# Fitting a helical minibinder to a DUF397 protein

A site that places aromatic side chains beside charged groups and exposed backbone poses a chemical problem. A binder benefits from covering the nonpolar surface, but any polar group it buries needs a partner to replace the water it displaces. The target here, a DUF397 domain-containing protein from Thermomonosporaceae, presented such a site.

Target sequence: MSQQFQFQTSRACSEGCGGCCVEVATNLAATSGLVALRDSKTGIVNTFTAAEWRDFIAGAKAGQFDI

Starting minibinder, 79 residues: SSEREERVIGIALAMARNLLEEVREGERSPEEVVRIVATQFRKLLRMVIGNPEQEALAERLVAEAVRRVRRILEEVASS

Structure prediction before any mutation:
């Protein structure tokens, strides 16, 4: 049970917007090196490495999205 | 800033890579995978941006990601 992805909607989208968000599971990043996304409407899951996720977050949070 | 945009687009390429096996096996067309990735990437960007003034940036990133993913997947499918 604790060895499965635990998907959560981000706090930025916790109010619900009818499927405009994805669910993210980071609970296995430290142990397996994997992060997963699940489209809440379609159920389609993608996985990628923790490094890819960190790179995305760094790019999204740093500079170019801060106006 | 284009370097950071490349890092952001990289996750869309990773999403496509996760679905590459299905394209190689003929279970999905490259165009179907592009639509899946574009949808998930757009939703992910909307969660992160949260600012309507940056919606044009988000859509530009989605369009660029789609162009790159489509080309990669079509090359794989045609080999």
């Amino acid at each position: 049970m604790s060895q499965q992805f635990q998907f959560q909607t981000s706090r930025a989208c916790s109010e619900g917007c009818g499927g405009c968000c994805v669910e993210v599971a980071t609970n296995l990043a430290a142990t397996s090196g994997l992060v997963a996304l699940r489209d809440s409407k379609t159920g389609i899951v993608n996985t990628f490495t923790a490094a890819e996720w960190r790179d995305f977050i760094a790019g999204a949070k740093a500079g170019q999205f801060d106006i | 800033s284009s370097e950071r945009e490349e890092r952001v687009i990289g996750i869309a390429l990773a999403m496509a890579r996760n679905l590459l096996e299905e394209v190689r096996e003929g279970e999905r067309s490259p165009e179907e995978v592009v639509r899946i990735v574009a949808t998930q990437f757009r939703k992910l960007l909307r969660m992160v941006i949260g600012n309507p003034e940056q919606e044009a940036l988000a859509e530009r990133l989605v369009a660029e990601a789609v162009r790159r993913v489509r080309r990669i997947l079509e090359e794989v499918a045609s080999s």

Binder helices 1 and 2 lay against a target helix bearing E52, W53 and F56, and against target strands bearing V22, D39, I44 and N46. All structures were computed, as was each verdict on whether a change strengthened, weakened or maintained binding; nothing was measured. Substitutions always refer to the binder, and each variant was compared with the parent sequence, the best design up to that point.

## K43H, L44Y, I49A and Q54M

With K43H, L44Y, I49A and Q54M, predicted affinity was far lower. In the parent sequence, binder K43 formed a salt bridge with target D39, binder L44 rested on target V22, W53 and F56, and binder I49 and Q54 met target F65. The variant could not be placed reliably, so no single substitution could be blamed, and it was discarded.

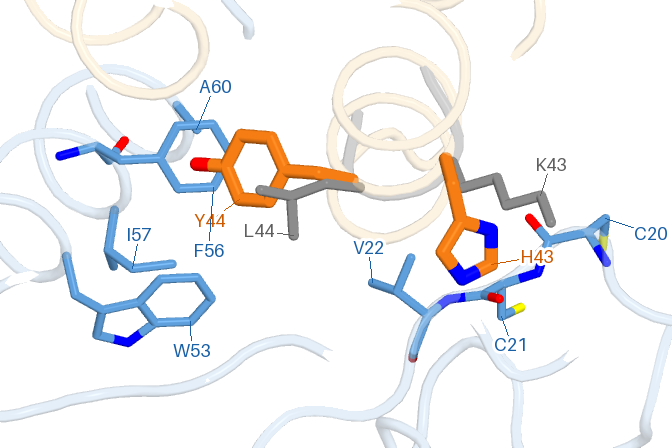
K43H and L44Y, laid onto the parent's pose near target V22, W53 and F56, with old side chains gray, new ones orange and target residues blue. Here and below, any dashes link polar atoms that lie close in one sampled model; the text goes by what most predictions agree on, which may be fewer bonds.

## E5V, R7A and M47L

E5V, R7A and M47L left predicted affinity about the same. Binder V5 lost contact with target Q64, and L47 only grazed the target where methionine had met C13 and V22. Binder N18 gained a hydrogen bond to target N46, which may have helped offset these losses. The parent sequence was retained.

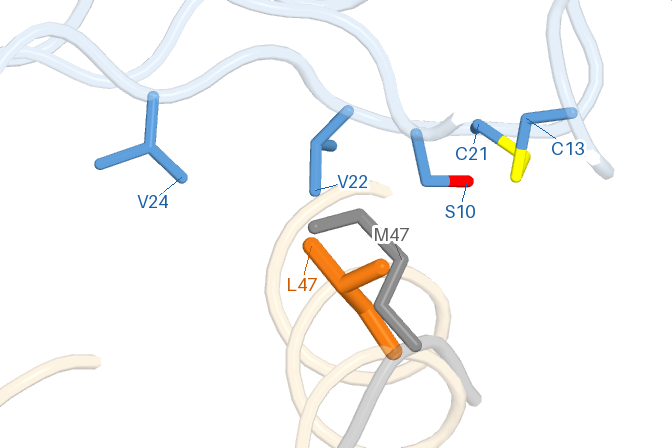
M47L beside target C13, C21 and V22.

## R17Y, L44F and M47S

Predicted affinity decreased sharply with R17Y, L44F and M47S, which were dropped. Tyrosine removed the charge that had paired with target E52, phenylalanine added bulk opposite target W53 and F56, and serine shortened the reach toward target V22. Any of these could have mattered, but no dependable model of the complex emerged.

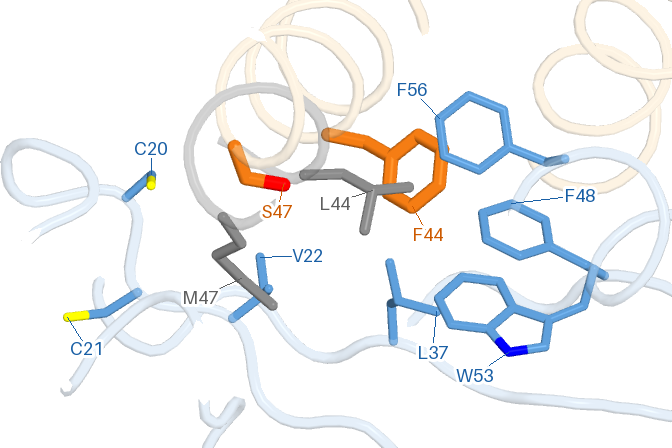
L44F and M47S near target V22, W53 and F56.

## R7G, I11K, A14G and L44M

Combining R7G, I11K, A14G and L44M made predicted affinity much lower. Binder I11 had nestled against target F48, W53 and F56, a poor environment for a charged lysine, and the glycines may have destabilized helix 1. These remained inferences, because the variant's placement was uncertain. It was not kept.

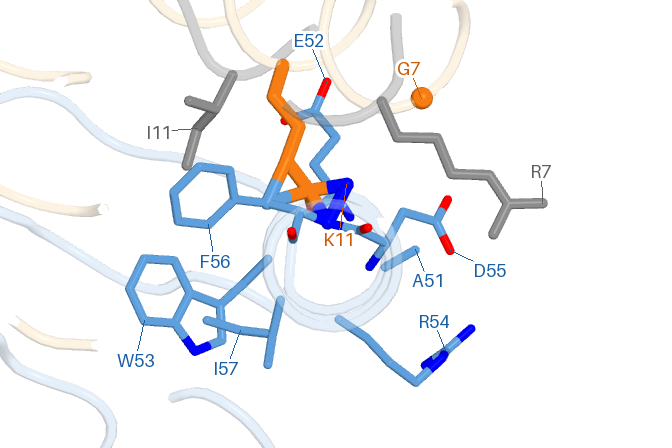
I11K and R7G near target W53, D55 and F56.

## R4D, L19F and M47Q

With R4D, L19F and M47Q, predicted affinity was higher, and this variant became the parent sequence. On binder helix 2, Q47 lay against target C21 and V22 and hydrogen-bonded to the V22 backbone, a bond methionine had not supplied. On helix 1, the larger F19 reached target I44 and N46, while binder D4 traded arginine's hydrogen bonds for contact with target G59. The credit could not be divided among them.

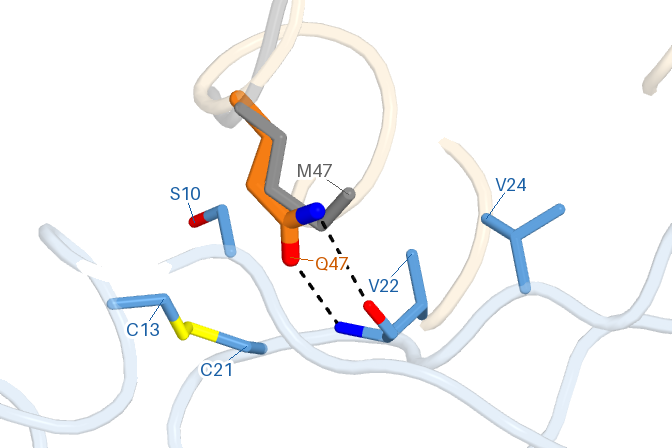
M47Q beside target C13, C21 and V22.

## E5Y and M15Q

Predicted affinity was essentially unchanged by E5Y and M15Q, and neither was adopted. Binder Q15 touched target N46 as methionine had, suggesting that this position tolerated a polar side chain of similar length. Binder Y5 lost glutamate's contact with target I67 at no evident net cost.

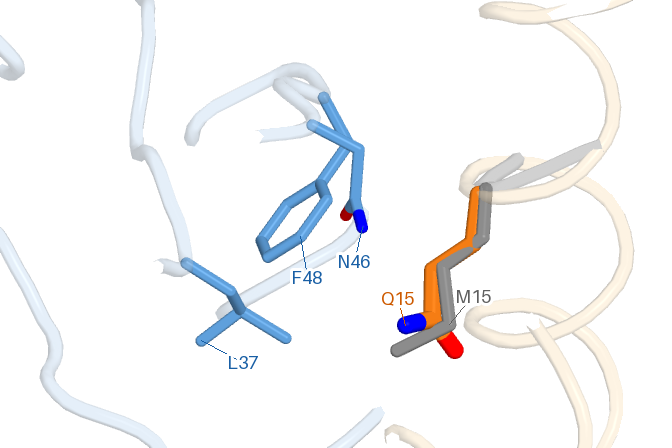
M15Q near target L37, N46 and F48.

## R7V and Q47Y

R7V and Q47Y decreased predicted affinity and were set aside. Binder position 7 shifted its contact from target G59 to D55. Binder Y47 lost the backbone hydrogen bond to target V22, and binder L44 also lost contact with that valine. The rigid ring probably could not position a polar group where glutamine had.

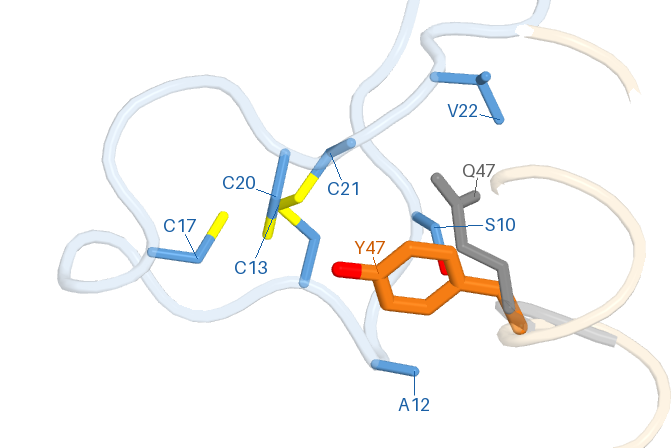
Q47Y near target S10, A12 and V22.

## D4S, I36K and L57V

The variant carrying D4S, I36K and L57V had lower predicted affinity. Binder S4 added contact with target A62, but K36 scarcely reached target I44, and binder V57 lost target I67. Contacts made by binder F19, Q40 and L44 disappeared too. Looser packing along the target strands was a plausible cause, and the parent sequence stood.

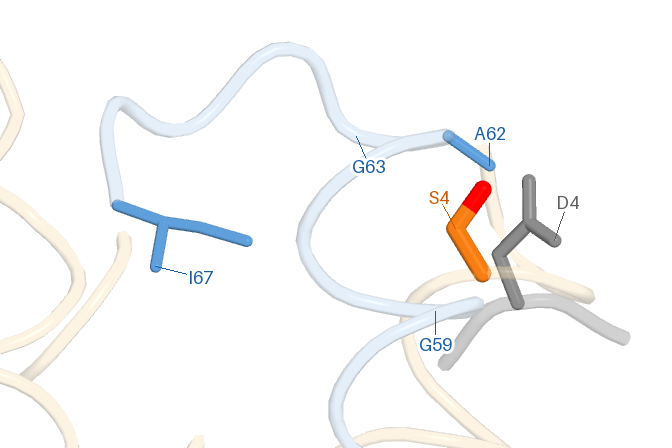
D4S beside target G59 and A62.

## V8M and Q40M

Predicted affinity increased with V8M and Q40M, and both entered the parent sequence. Binder M8 kept valine's target partners, F56, G59 and A60. Binder M40 gave up glutamine's hydrogen bonds to target I44 and N46 but spread across those residues and target V22, L37, R38 and D39. Broad packing by a flexible nonpolar chain may have outweighed the lost bonds, although M8 could also have contributed.

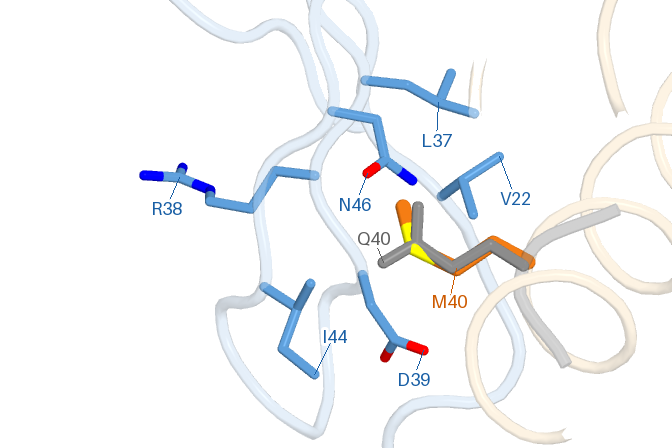
Q40M among target V22, L37, I44 and N46.

## R17H and I36L

After R17H and I36L, predicted affinity was lower, so neither was retained. Histidine, shorter than arginine and mostly neutral, lost the salt bridge with target E52. Binder L36 only brushed target I44, and binder M40 lost that contact too. Leucine and isoleucine share a formula, but their different branching may have mattered here.

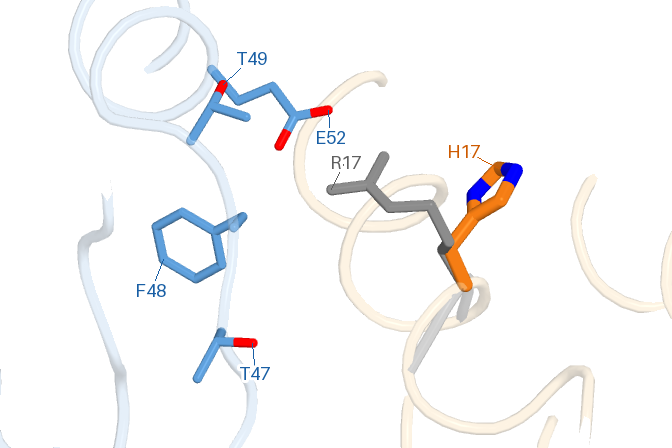
R17H near target T49 and E52.

## R7Y and Q47I

R7Y and Q47I brought a large decrease in predicted affinity and were discarded. Binder Y7 met target D55 in place of G59. Binder I47 touched target S10, but its hydrocarbon side chain could not replace glutamine's hydrogen bond to target V22. Binder M40 also lost that valine, suggesting a disturbance extending along helix 2.

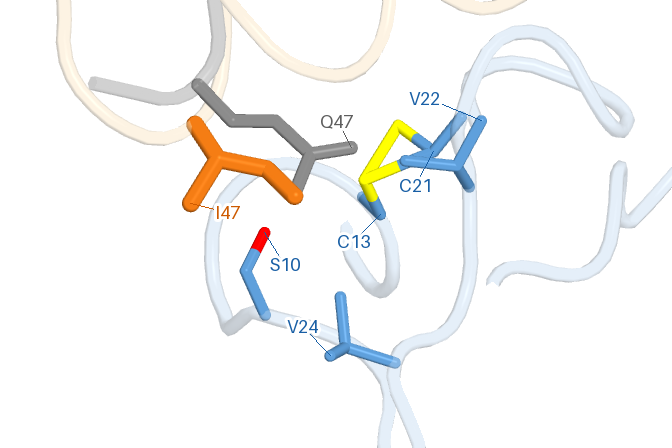
Q47I near target S10, C21 and V22.

## S1L and Q47M

Predicted affinity decreased with S1L and Q47M, leaving the parent sequence in place. The binder's first residue lost a backbone hydrogen bond to target D66, while methionine, restored at position 47, lost the bond to target V22 and made only glancing contacts. Either loss could have accounted for the result.

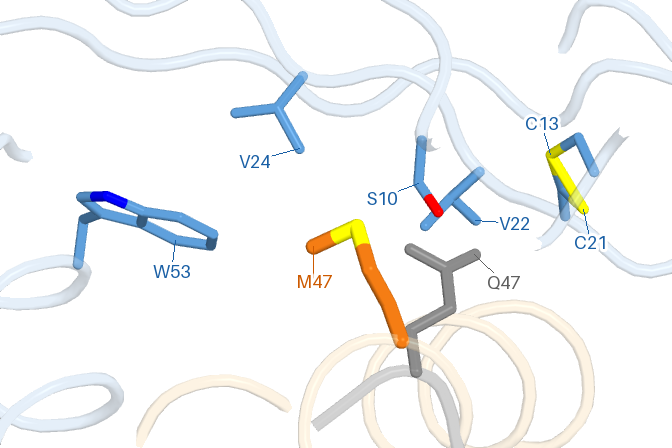
Q47M near target S10, V22 and V24.

## M15I and Q47M

Pairing M15I with Q47M also gave lower predicted affinity, and the pair was dropped. Binder I15 added contact with target F48, and binder M47 touched target S10 and V22 without a hydrogen bond. A decrease with different accompanying substitutions pointed toward the loss of glutamine, though Q47M was not tested alone.

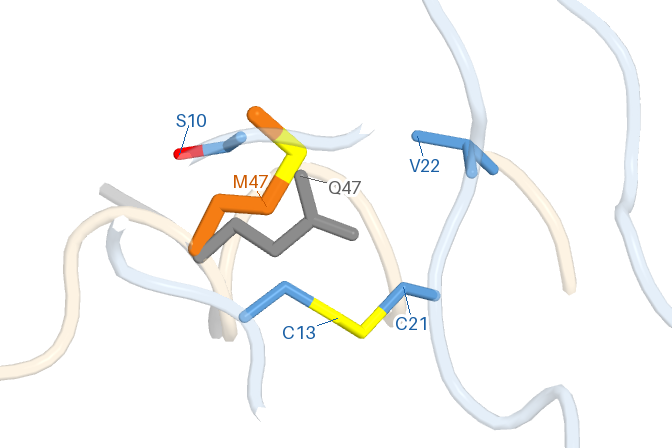
Q47M beside target S10, C13, C21 and V22.

## F19L and I49Q

For F19L with I49Q, predicted affinity was lower than for the parent sequence, which was kept. The smaller binder L19 hardly reached target N46, and its neighbor N18 lost contact there as well. Binder position 49 had no lasting target contact beforehand and only skimmed target F65 afterward, making loss of the ring the more visible explanation.

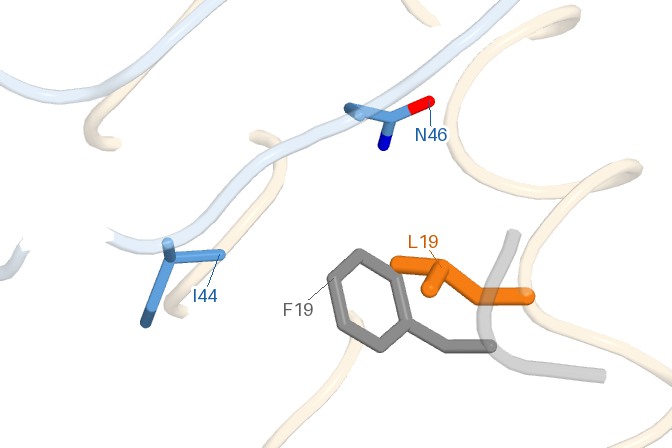
F19L beside target I44 and N46.

## N18D, L44S, I49V and E53D

Predicted affinity decreased greatly with N18D, L44S, I49V and E53D, and none was carried forward. Binder S44 retained target F56 but lost V22 and W53, probably leaving a nonpolar space poorly filled. Binder D18 still hydrogen-bonded to the target T47 backbone, but exchanged the bond to its side chain for one to target N46. Binder positions 49 and 53 made little or no target contact.

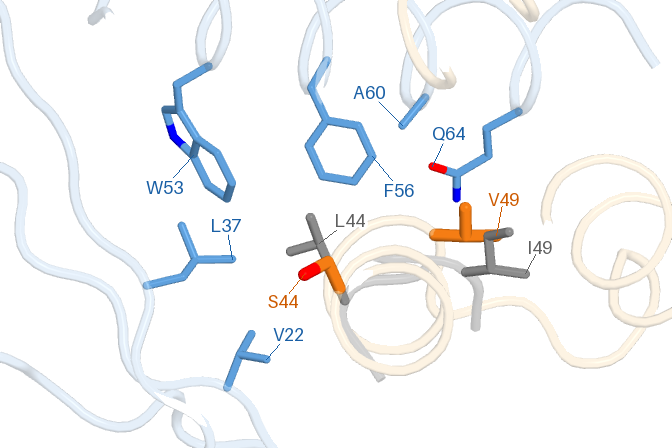
L44S and I49V with target V22, W53, F56 and Q64.

## E22D, Q54K, A58I and V66A

E22D, Q54K, A58I and V66A together increased predicted affinity and joined the parent sequence. Binder positions 22, 58 and 66 had no persistent target contact before or after, and K54 gave up glutamine's contacts with target Q64 and I67. Elsewhere, binder V48 gained target I57, while binder K43 lost its packing against target D39. These contacts did not explain the increase.

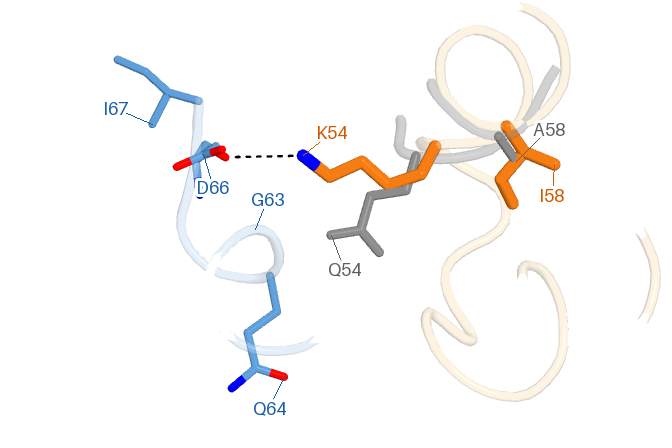
Q54K and A58I with target G63, Q64 and I67.

## R7M, N18Q, Q47L and V48I

With R7M, N18Q, Q47L and V48I, predicted affinity was lower, and the parent sequence stood. Binder M7 lost a salt bridge with target D55, and binder Q18 lost the bond to the target T47 side chain. Binder L47 and I48 no longer hydrogen-bonded to target V22 and K61, respectively. Much of the packing survived, so these polar losses were a likely cause.

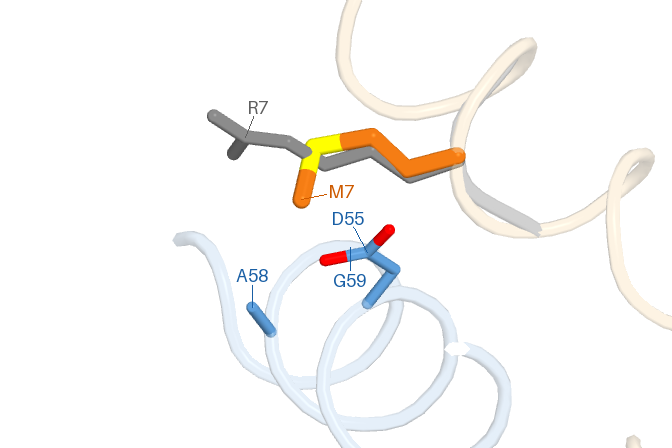
R7M beside target D55, A58 and G59.

## A14H, N18T, I36V and T39K

The combination of A14H, N18T, I36V and T39K had far lower predicted affinity and was rejected. Binder H14 gained a hydrogen bond to target E52, but binder T18 bonded to target N46 instead of T47. Binder V36 nearly lost target I44, binder K39 found no stable partner, and binder M40 lost target V22 and L37. Losses along the target strands apparently outweighed the gains.

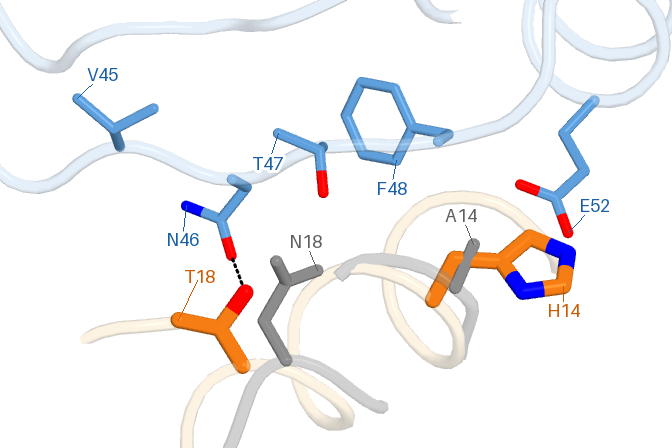
A14H and N18T near target N46, T47 and E52.

## The resulting design and what the target favors

The best design carried R4D, V8M, L19F, E22D, Q40M, M47Q, Q54K, A58I and V66A. Its predicted affinity was far higher than that of the starting design, and its interface was modelled with confidence.

Final sequence: SSEDEERMIGIALAMARNFLEDVREGERSPEEVVRIVATMFRKLLRQVIGNPEKEALIERLVAEAARRVRRILEEVASS

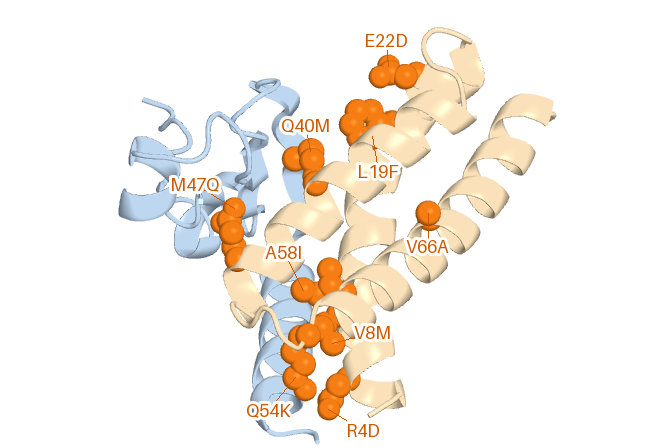
The whole final complex, with the target pale blue, the binder pale orange and side chains that differ from the start as orange spheres.

Because substitutions came in groups, preferences at single positions remained inferences. The predictions favored a nonpolar center, with binder M8, I11, L44, L45 and V48 gathered around target F56 and its neighbors. Over the target strands, they favored flexible methionine at binder position 40, an aromatic ring at 19 and isoleucine at 36.

Around that center, they favored polar side chains of matching reach: binder Q47 for the target V22 backbone, binder N18 for target T47, and binder R7, R17 and K43 opposite target D55, E52 and D39, respectively. They argued against replacing binder L44, putting charge at binder position 11 or glycines in helix 1, shortening binder R17, and exchanging the amide of binder Q47 for a nonpolar or aromatic side chain.